# Mutating an antibody against a CXXX repeat peptide modification system protein

The target, a CXXX repeat peptide modification system protein from Eubacteriales: MMNHIKVGKVTVAEKNFMLPIYNRRASLEELILTVSEKVHPDLYGKINNDLASTRIEYDNWWQKMQQKYSWKVNQNGYWIMDFNTCEVMLNEECEQANV

The starting antibody Fv, with heavy and light chains each numbered sequentially: VH: QVQLVQSGAEVKKPGSSVKVSCKASGGNFSRYGIGWVRQAPGQGLEWVGSVLFSTGTANYARKFQGRVTITADKSSNIAYMELTSLRFEDTAVYYCARIRRALSYGFYEYFGAGMDVWGQGTTVTVSS VL: QSALTQPPSASGSPGQSVTISCTGTYNEFINLNYVSWYQQHAGKVPKLMIFEVRFRASGVPDRFSGSKSGNTASLTVSGLQAEDEADYYCSSVDVLKPVIVFGGGTKLTVL

Predicted structure:
């Protein structure tokens, strides 16, 4: 069971900056699974380098937004952004399972 | 309430193998990883490898590649670390720790997001 | 050729601030956005203090703070207390390999 708490929003411009980074990271993550480093080392290397750089850009954006807006955080939660509404939600996983 | 309880101390001869268990309880571990970190006497922390409960996917430090196998049994909530071809320098306390989810990613990218719950440690001594 | 470089020691007097650095190596894709800091008292298990650069773990006092700039992350302990005397480790991710990396540790002495 997930608890969803709206913690804030970003501007449309901020979302538009992230959207291509998000899509590029997702596409590269899928692509690298289809390429063998052993069989195609040069292609794998180019994809892996691009993925590494893109992951850093992705994480830099999240850090910059959090630093600007100071969203709530929890030990067991994580952020999700709705690209349609620019809203940021804190999702908390329920820790009350069969203890 | 989240707990990680490890198997007891082991004394091993060089060239043998050790398998340390880490039982996870008190929470939902399906979206978390278990990392294995060792500490030799008087030394710092050294990452050995990690495993995801959800997929069984494991990743290892290059230093241990070929000698370590890390697994997770979802049905029992136990993670295991097996280290083979033991050497004297493998003498250390071996910790398991839960790797928290990354704040910004929302599912799998929790390697390196922090180890928020630690087991008590398992002392492995390699001696002749 | 890893890794994260920390000074081997740091010190301060009670009430002062101390900053411990954690610097990534030139030849690796260390993603400092995943920097975590651990405190370890002698004979004890490590305790997570800071995750993802600046977020305090549950129960960690607000005198512990984290930051990064360029290829260096920093842990700052303000209002230093005797109980802060411990070993401190940073860790992060090399996103290229991928692997988790620990720094060598810093022994913090409270004078």
């Amino acid at each position: 069971m997930m608890n969803h708490i709206k913690v804030g929003k970003v501007t449309v411009a901020e979302k538009n900056f992230m959207l291509p980074i998000y899509n590029r990271r997702a596409s590269l993550e899928e692509l690298i699974l289809t390429v063998s480093e052993k069989v195609h080392p040069d292609l794998y290397g180019k994809i892996n380098n691009d993925l590494a750089s893109t992951r850093i850009e992705y994480d830099n954006w999240w850090q910059k937004m959090q630093q600007k807006y100071s969203w709530k955080v929890n030990q067991n939660g994580y952020w999700i952004m709705d690209f349609n509404t620019c809203e940021v939600m804190l999702n908390e996983e329920c820790e009350q399972a069969n203890v | 309430q989240v707990q990680l309880v490890q198997s007891g101390a082991e004394v091993k001869k060089p060239g043998s193998s050790v398998k340390v268990s880490c039982k996870a309880s008190g929470g939902n571990f399906s979206r978390y990883g278990i990392g294995w970190v060792r500490q030799a006497p008087g030394q710092g922390l050294e990452w050995v490898g990690s495993v995801l409960f959800s997929t069984g996917t494991a990743n290892y430090a290059r230093k241990f590649q070929g000698r370590v196998t890390i697994t997770a049994d979802k049905s029992s909530n136990i993670a295991y670390m097996e280290l083979t071809s033991l050497r004297f320098e493998d003498t250390a306390v071996y910790y398991c720790a839960r790797i928290r989810r990354a704040l910004s990613y929302g599912f799998y990218e929790y390697f390196g997001a922090g180890m928020d719950v630690w087991g008590q440690g398992t002392t492995v001594t390699v001696s002749s | 050729q890893s890794a994260l470089t920390q000074p081997p020691s740091a010190s301060g007097s009670p009430g002062q601030s101390v900053t411990i650095s954690c610097t990534g190596t030139y030849n690796e894709f260390i993603n400092l956005n995943y920097v975590s800091w651990y405190q370890q008292h002698a004979g004890k298990v490590p305790k997570l203090m800071i995750f993802e650069v600046r977020f305090r773990a549950s129960g960690v006092p607000d005198r512990f703070s984290g930051s990064k700039s360029g290829n260096t992350a920093s842990l700052t302990v303000s209002g230093l207390q005797a109980e802060d005397e411990a070993d401190y480790y940073c860790s992060s991710v090399d996103v290229l390999k991928p692997v988790i990396v620990f720094g060598g540790g810093t022994k913090l002495t409270v004078l």

Every structure and binding effect described here is a computational prediction, not a measurement.

## 1. Heavy Leu103Asp + light Val53Leu

Heavy Leu103, in CDR-H3, rests against target Val73 and Trp79, and its backbone hydrogen-bonds to that of Trp79. Light Val53 grazes target Gln63. Would this variant bind more weakly or more strongly than the parent sequence, the best design so far?

More weakly, the prediction says. Asp103 holds no lasting contact, while Leu53 still grazes Gln63. A charged carboxylate probably suits this hydrophobic patch poorly.

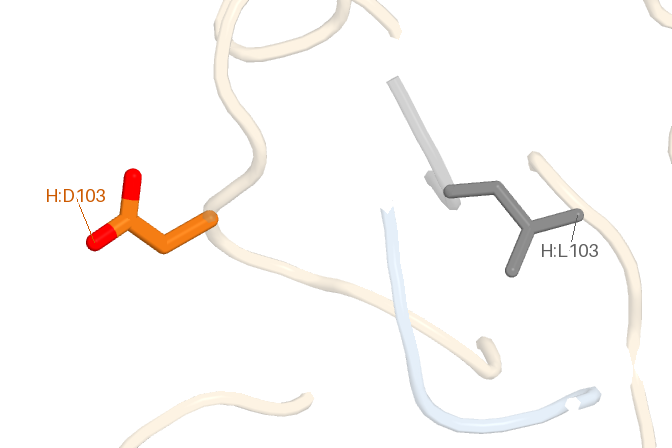
Heavy Leu103Asp, with the old side chain gray and the new one orange; target residues, blue elsewhere, are too distant to draw. Dashes in these pictures mark polar contacts in a single prediction; only those that persist from model to model count as bonds in the text.

## 2. Heavy Arg31Gln + light Asn33Gly

Heavy Arg31 forms a salt bridge with target Glu93 and a hydrogen bond with Tyr78. Light Asn33 lies against target Asp59 and Gln63 and hydrogen-bonds to Asn60. Is this trial an improvement?

No, predicted binding is on par, and the parent sequence stays. Gln31 loses hold of the target and Gly33 only brushes Gln63, so these polar contacts appear dispensable.

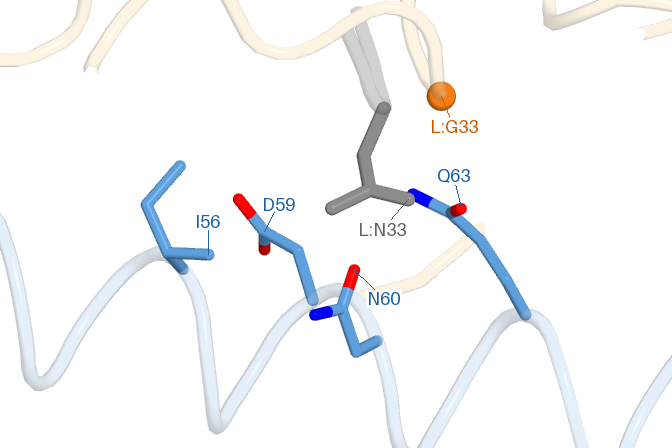
Light Asn33Gly with target Ile56, Asp59, Asn60 and Gln63.

## 3. Heavy Arg98Ser + heavy Arg101Gly

Heavy Arg98 skims target Asn76 and Glu95, and heavy Arg101 leans on target Tyr78. What's the call: keep, cut or indifferent?

Indifferent; computed binding is flat, so neither mutation is adopted. Neither replacement keeps a stable contact, suggesting that these arginines contribute little here.

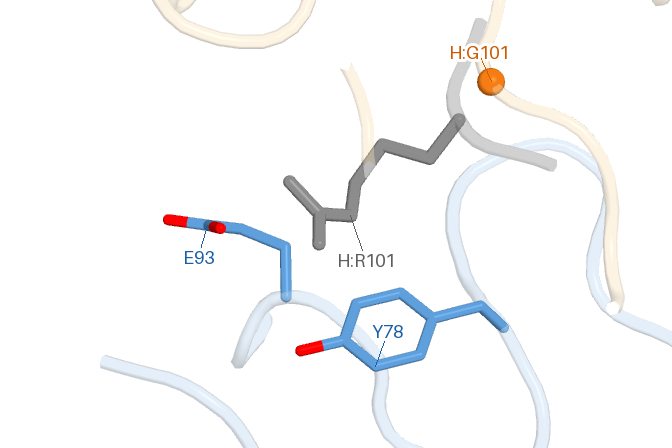
Heavy Arg101Gly with target Tyr78 and Glu93.

## 4. Heavy Arg101Ser + light Phe51Ile

Heavy Arg101 lies against target Tyr78, while light Phe51, a framework residue, just reaches target Asn74 and Gln75. Is this an upgrade?

No, it is a large predicted downgrade, and the complex cannot be modelled reliably. Since glycine was tolerated at heavy 101, suspicion falls on Phe51Ile, which may disturb support for the loops, but neither mutation is tested alone.

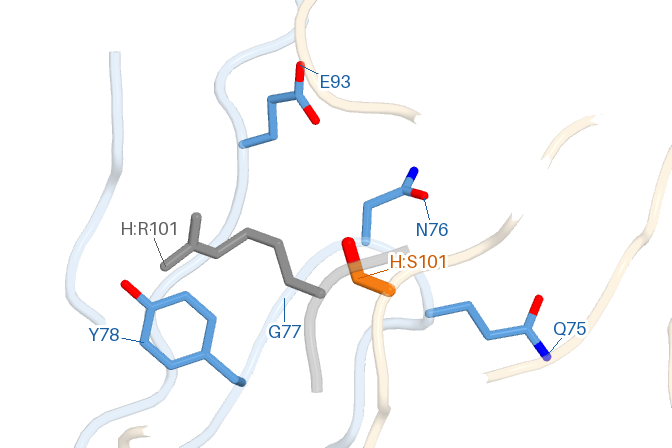
Heavy Arg101Ser with target Gln75, Asn76, Gly77, Tyr78 and Glu93.

## 5. Heavy Leu103Val + light Val95Tyr

Heavy Leu103 sits on target Val73 and Trp79, and light Val95 on target Ala52 and Ile56. What are these mutations likely to do to binding?

They are predicted to diminish it. Val103 preserves leucine's contacts, and Tyr95 adds packing with target Arg55 and a hydrogen bond to Asp59. However, light Glu52 loses its backbone hydrogen bond to target Gln63. The bulky tyrosine may displace its neighbors, or the shorter valine may fit less snugly.

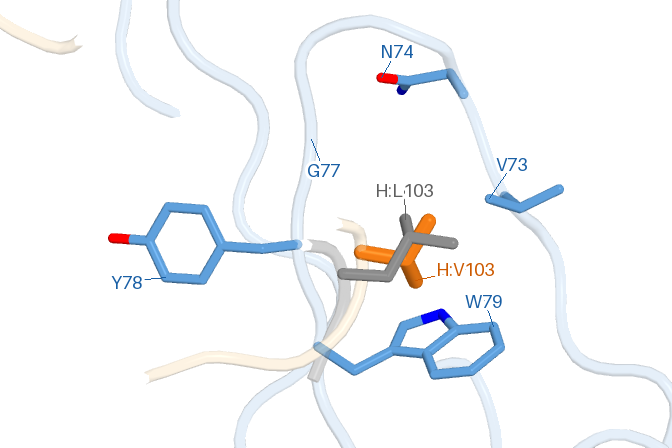
Heavy Leu103Val with target Val73, Asn74, Gly77, Tyr78 and Trp79.

## 6. Heavy Leu103Phe + heavy Tyr105Glu

Heavy Leu103 covers target Val73 and Trp79. Heavy Tyr105 hydrogen-bonds to target Arg25 and Glu29 and packs against Arg25 and Tyr58. Is this change neutral?

Yes, neutral in the prediction, and the parent sequence stands. Phe103 retains leucine's contacts, suggesting room for a larger hydrophobic group. Glu105 meets target Ile80 and hydrogen-bonds through its backbone to Tyr58 and Trp79, perhaps offsetting the lost tyrosine.

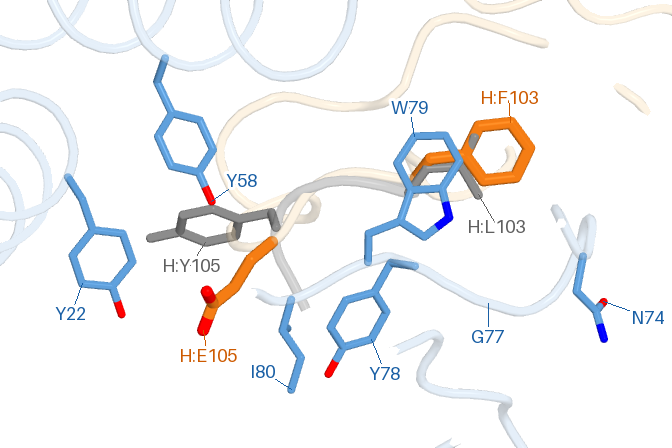
Heavy Leu103Phe + heavy Tyr105Glu with target Tyr22, Tyr58, Asn74, Gly77, Tyr78, Trp79 and Ile80.

## 7. Heavy Ser104Lys + light Val53Tyr

Heavy Ser104 nestles against target Trp62, with backbone hydrogen bonds to it and Tyr58. Light Val53 hardly reaches target Gln63. Would binding be weaker or stronger?

Weaker, most likely, by the computation. Lys104 keeps those bonds and reaches target Trp79, and Tyr53 hydrogen-bonds to Gln63. These gains don't explain the decline, though a long, charged side chain may sit badly among aromatic rings.

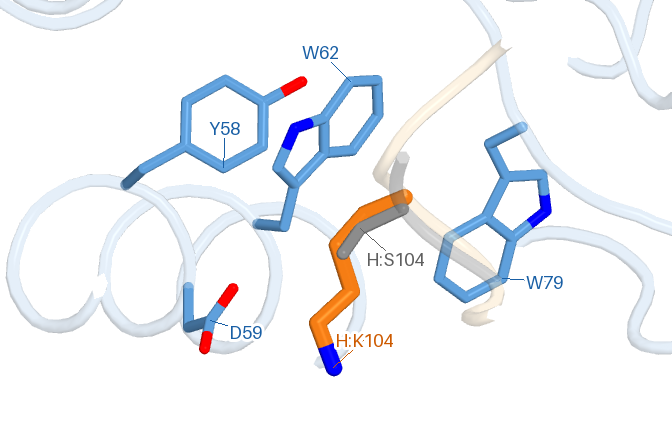
Heavy Ser104Lys with target Tyr58, Asp59, Trp62 and Trp79.

## 8. Heavy Leu103Met + heavy Phe107His

Heavy Leu103 contacts target Val73 and Trp79, while heavy Phe107 has no consistent partner. Does this variant improve on the parent sequence?

Yes, it is a predicted improvement and becomes the parent sequence. Met103 keeps the packing and backbone bond and extends to target Gly77 and Tyr78. Its flexible, unbranched side chain plausibly follows this surface better. His107 makes no lasting contact, but could contribute indirectly.

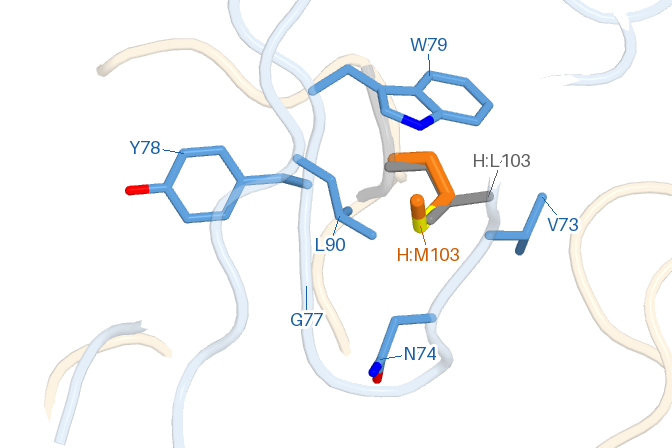
Heavy Leu103Met with target Val73, Asn74, Gly77, Tyr78, Trp79 and Leu90.

## 9. Heavy Gly27Tyr + heavy Arg100Tyr

Heavy Gly27 has no regular target contact, and heavy Arg100 hydrogen-bonds to the backbone of target Gln75. Keep, cut or indifferent?

Cut; predicted binding worsens sharply. Tyr100 merely rests against Gln75, and heavy Met103 loses its backbone bond to target Trp79. Arginine may anchor CDR-H3, although Tyr27, which finds no partner, could also distort CDR-H1.

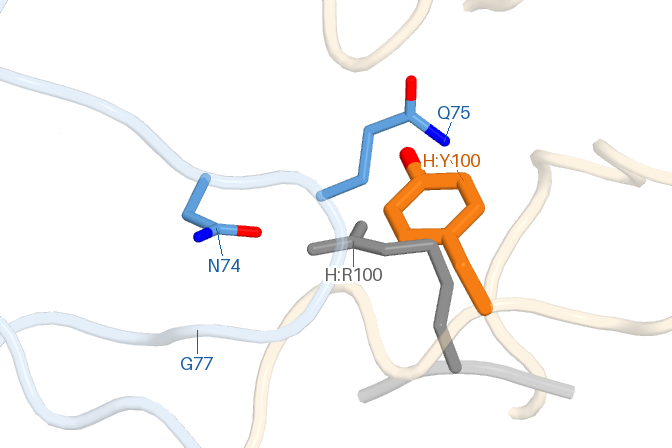
Heavy Arg100Tyr with target Asn74, Gln75 and Gly77.

## 10. Heavy Ser104Leu + light Phe29Met

Heavy Ser104 now hydrogen-bonds to target Tyr58 and Asp59 and touches Trp62. Light Phe29 lies on target Ala52. Is this trial an upgrade?

No, a computed downgrade. Leu104 trades both hydrogen bonds for packing with target Gln63 and Trp79, and heavy Met103 loses target Gly77 and Tyr78. Met29 touches target Ala52 and Ser53. Together with the lysine result, this suggests heavy 104 prefers a small residue.

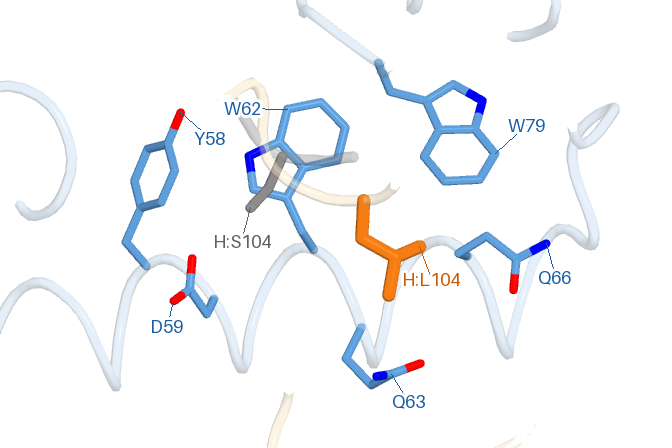
Heavy Ser104Leu with target Tyr58, Asp59, Trp62, Gln63, Gln66 and Trp79.

## 11. Heavy His107Arg + light Pro98Leu

Neither heavy His107 nor light Pro98, both in third CDRs, steadily touches the target. What is replacing them likely to do?

Likely enhance binding, as modelled, and both mutations enter the parent sequence. Arg107 lies against target Glu29, where its positive charge may help. Leu98 stays off the target, so any contribution might come through loop shape.

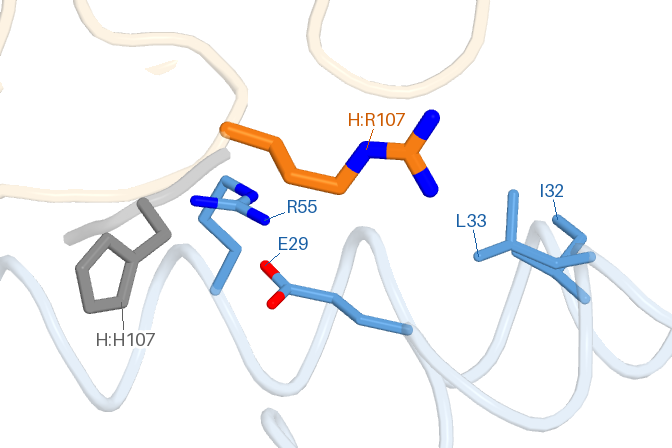
Heavy His107Arg with target Glu29, Ile32, Leu33 and Arg55.

## 12. Heavy Ser54Ile + light Tyr34Arg

Heavy Ser54 makes no persistent contact. Light Tyr34 packs against and hydrogen-bonds to target Asp59. Is this pair neutral for binding?

Yes, it is predicted to be, so neither mutation is kept. Arg34 forms a salt bridge with Asp59, while Ile54 finds no partner. One useful interaction may simply replace another.

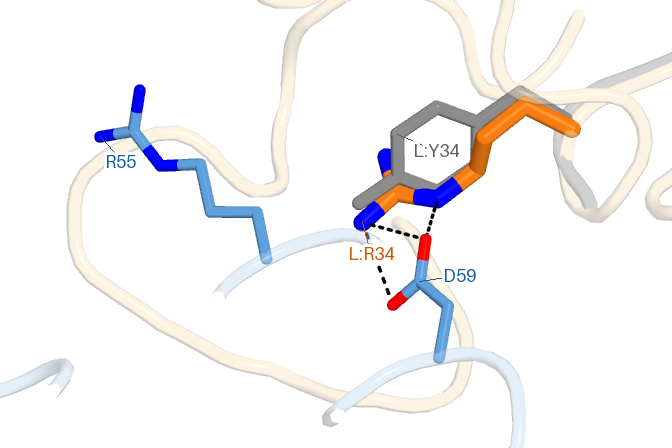
Light Tyr34Arg with target Arg55 and Asp59.

## 13. Heavy Asp116Asn + light Tyr34Arg

Heavy Asp116 brushes target Gln75 and Asn76, and light Tyr34 hydrogen-bonds to target Asp59. Would this variant bind more weakly or more strongly?

More strongly, the prediction says, and it becomes the parent sequence. Arg34 again pairs with Asp59, Asn116 remains a glancing contact, and light Arg56 gains a backbone hydrogen bond to target Gln75. Comparison with trial 12 suggests that removing the charge at heavy 116 helps, or that Ser54Ile masked a benefit from Arg34.

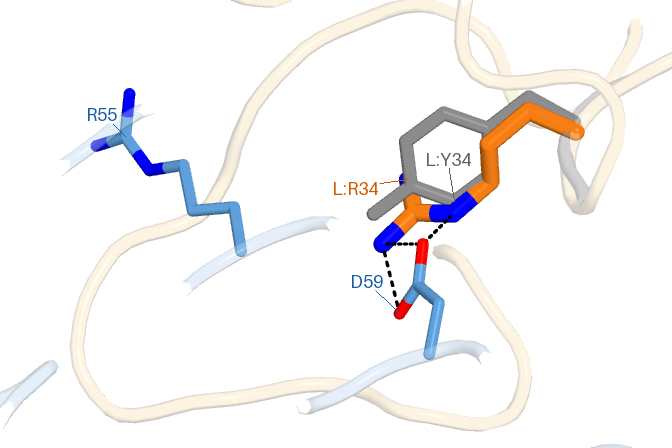
Light Tyr34Arg beside target Arg55 and Asp59.

## 14. Light Phe29Lys + light Asn31Thr

In CDR-L1, light Phe29 rests on target Ala52, while light Asn31 touches target Ile56 and hydrogen-bonds to Asp59. Is this an improvement?

No, it is a long step backward in predicted binding. Lys29 hydrogen-bonds to target Ser53 but leaves Ala52, and Thr31 scarcely reaches Asp59. Losing both nonpolar packing and the Asp59 bond probably loosens the grip on this helix.

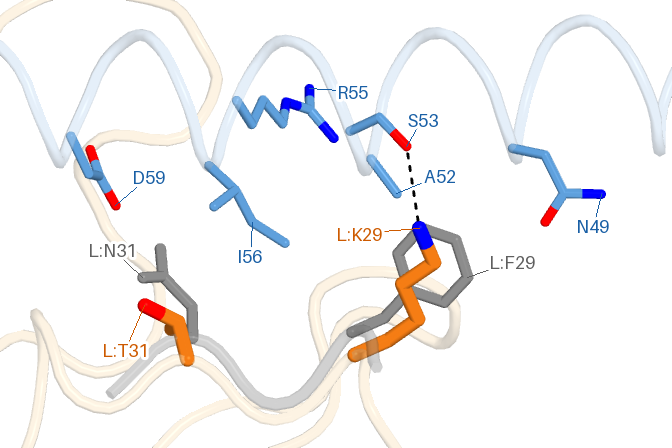
Light Phe29Lys + light Asn31Thr with target Asn49, Ala52, Ser53, Arg55, Ile56 and Asp59.

## 15. Heavy Gly26Gln + heavy Met103Val

Heavy Gly26 grazes target Glu95. Heavy Met103 spans target Val73, Gly77, Tyr78 and Trp79, bonding to the Trp79 backbone. Keep, cut or indifferent?

Cut; computed binding worsens. Gln26 reaches target Asn98, but Val103 touches only target Trp62 and Trp79 and loses the backbone bond. Both valine variants fare worse, hinting that it is too short, though neither isolates it.

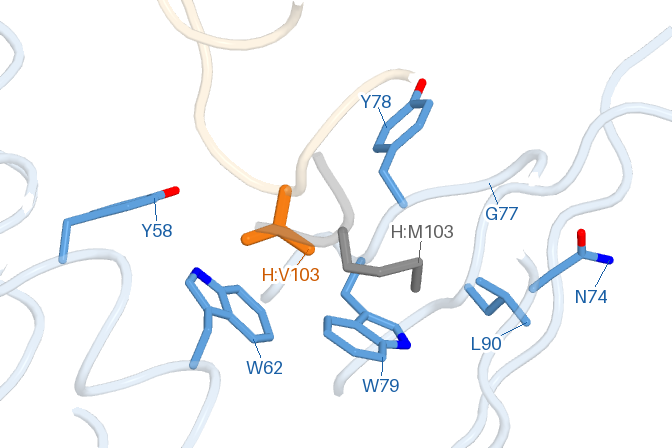
Heavy Met103Val with target Tyr58, Trp62, Asn74, Gly77, Tyr78, Trp79 and Leu90.

## What does this target want from a binder?

The best design comes from trial 13 and carries heavy Leu103Met + Phe107Arg + Asp116Asn and light Tyr34Arg + Pro98Leu. It is predicted to bind far better than the start, with a confidently modelled interface.

Its sequence: VH: QVQLVQSGAEVKKPGSSVKVSCKASGGNFSRYGIGWVRQAPGQGLEWVGSVLFSTGTANYARKFQGRVTITADKSSNIAYMELTSLRFEDTAVYYCARIRRAMSYGRYEYFGAGMNVWGQGTTVTVSS VL: QSALTQPPSASGSPGQSVTISCTGTYNEFINLNRVSWYQQHAGKVPKLMIFEVRFRASGVPDRFSGSKSGNTASLTVSGLQAEDEADYYCSSVDVLKLVIVFGGGTKLTVL

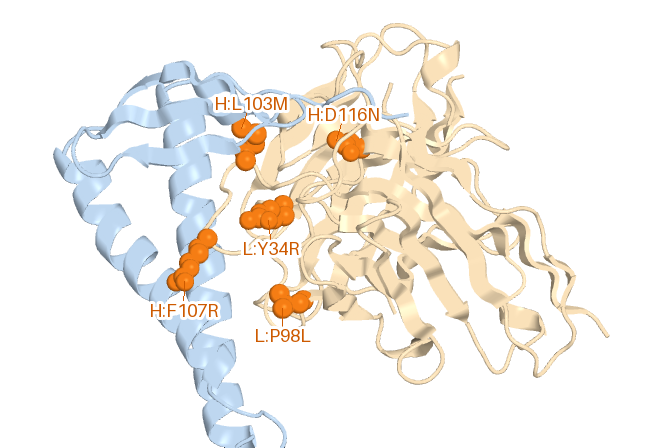
The final complex, with the target pale blue, the binder pale orange and the mutated side chains as orange spheres.

With the caveat that every mutation was tested in a pair, the predictions favor a long hydrophobic side chain, especially methionine, at heavy 103 against target Val73 and Trp79. They favor a small, polar serine at heavy 104 beside target Tyr58, Asp59 and Trp62, and arginine at heavy 100 for hydrogen bonds to the backbone of the target's Asn74–Gly77 loop. Arginine at heavy 107 and neutral asparagine at heavy 116 accompany predicted gains.

On the light chain, they favor nonpolar Phe29 and Val95 over target Ala52, hydrogen-bond donors Asn31 and Arg34 facing target Asp59, and an aromatic Phe51 in the framework.

They disfavor aspartate or valine at heavy 103, bulk at heavy 104, and stripping light 29 and 31 of their helix contacts. Added contacts alone do not guarantee better predicted binding.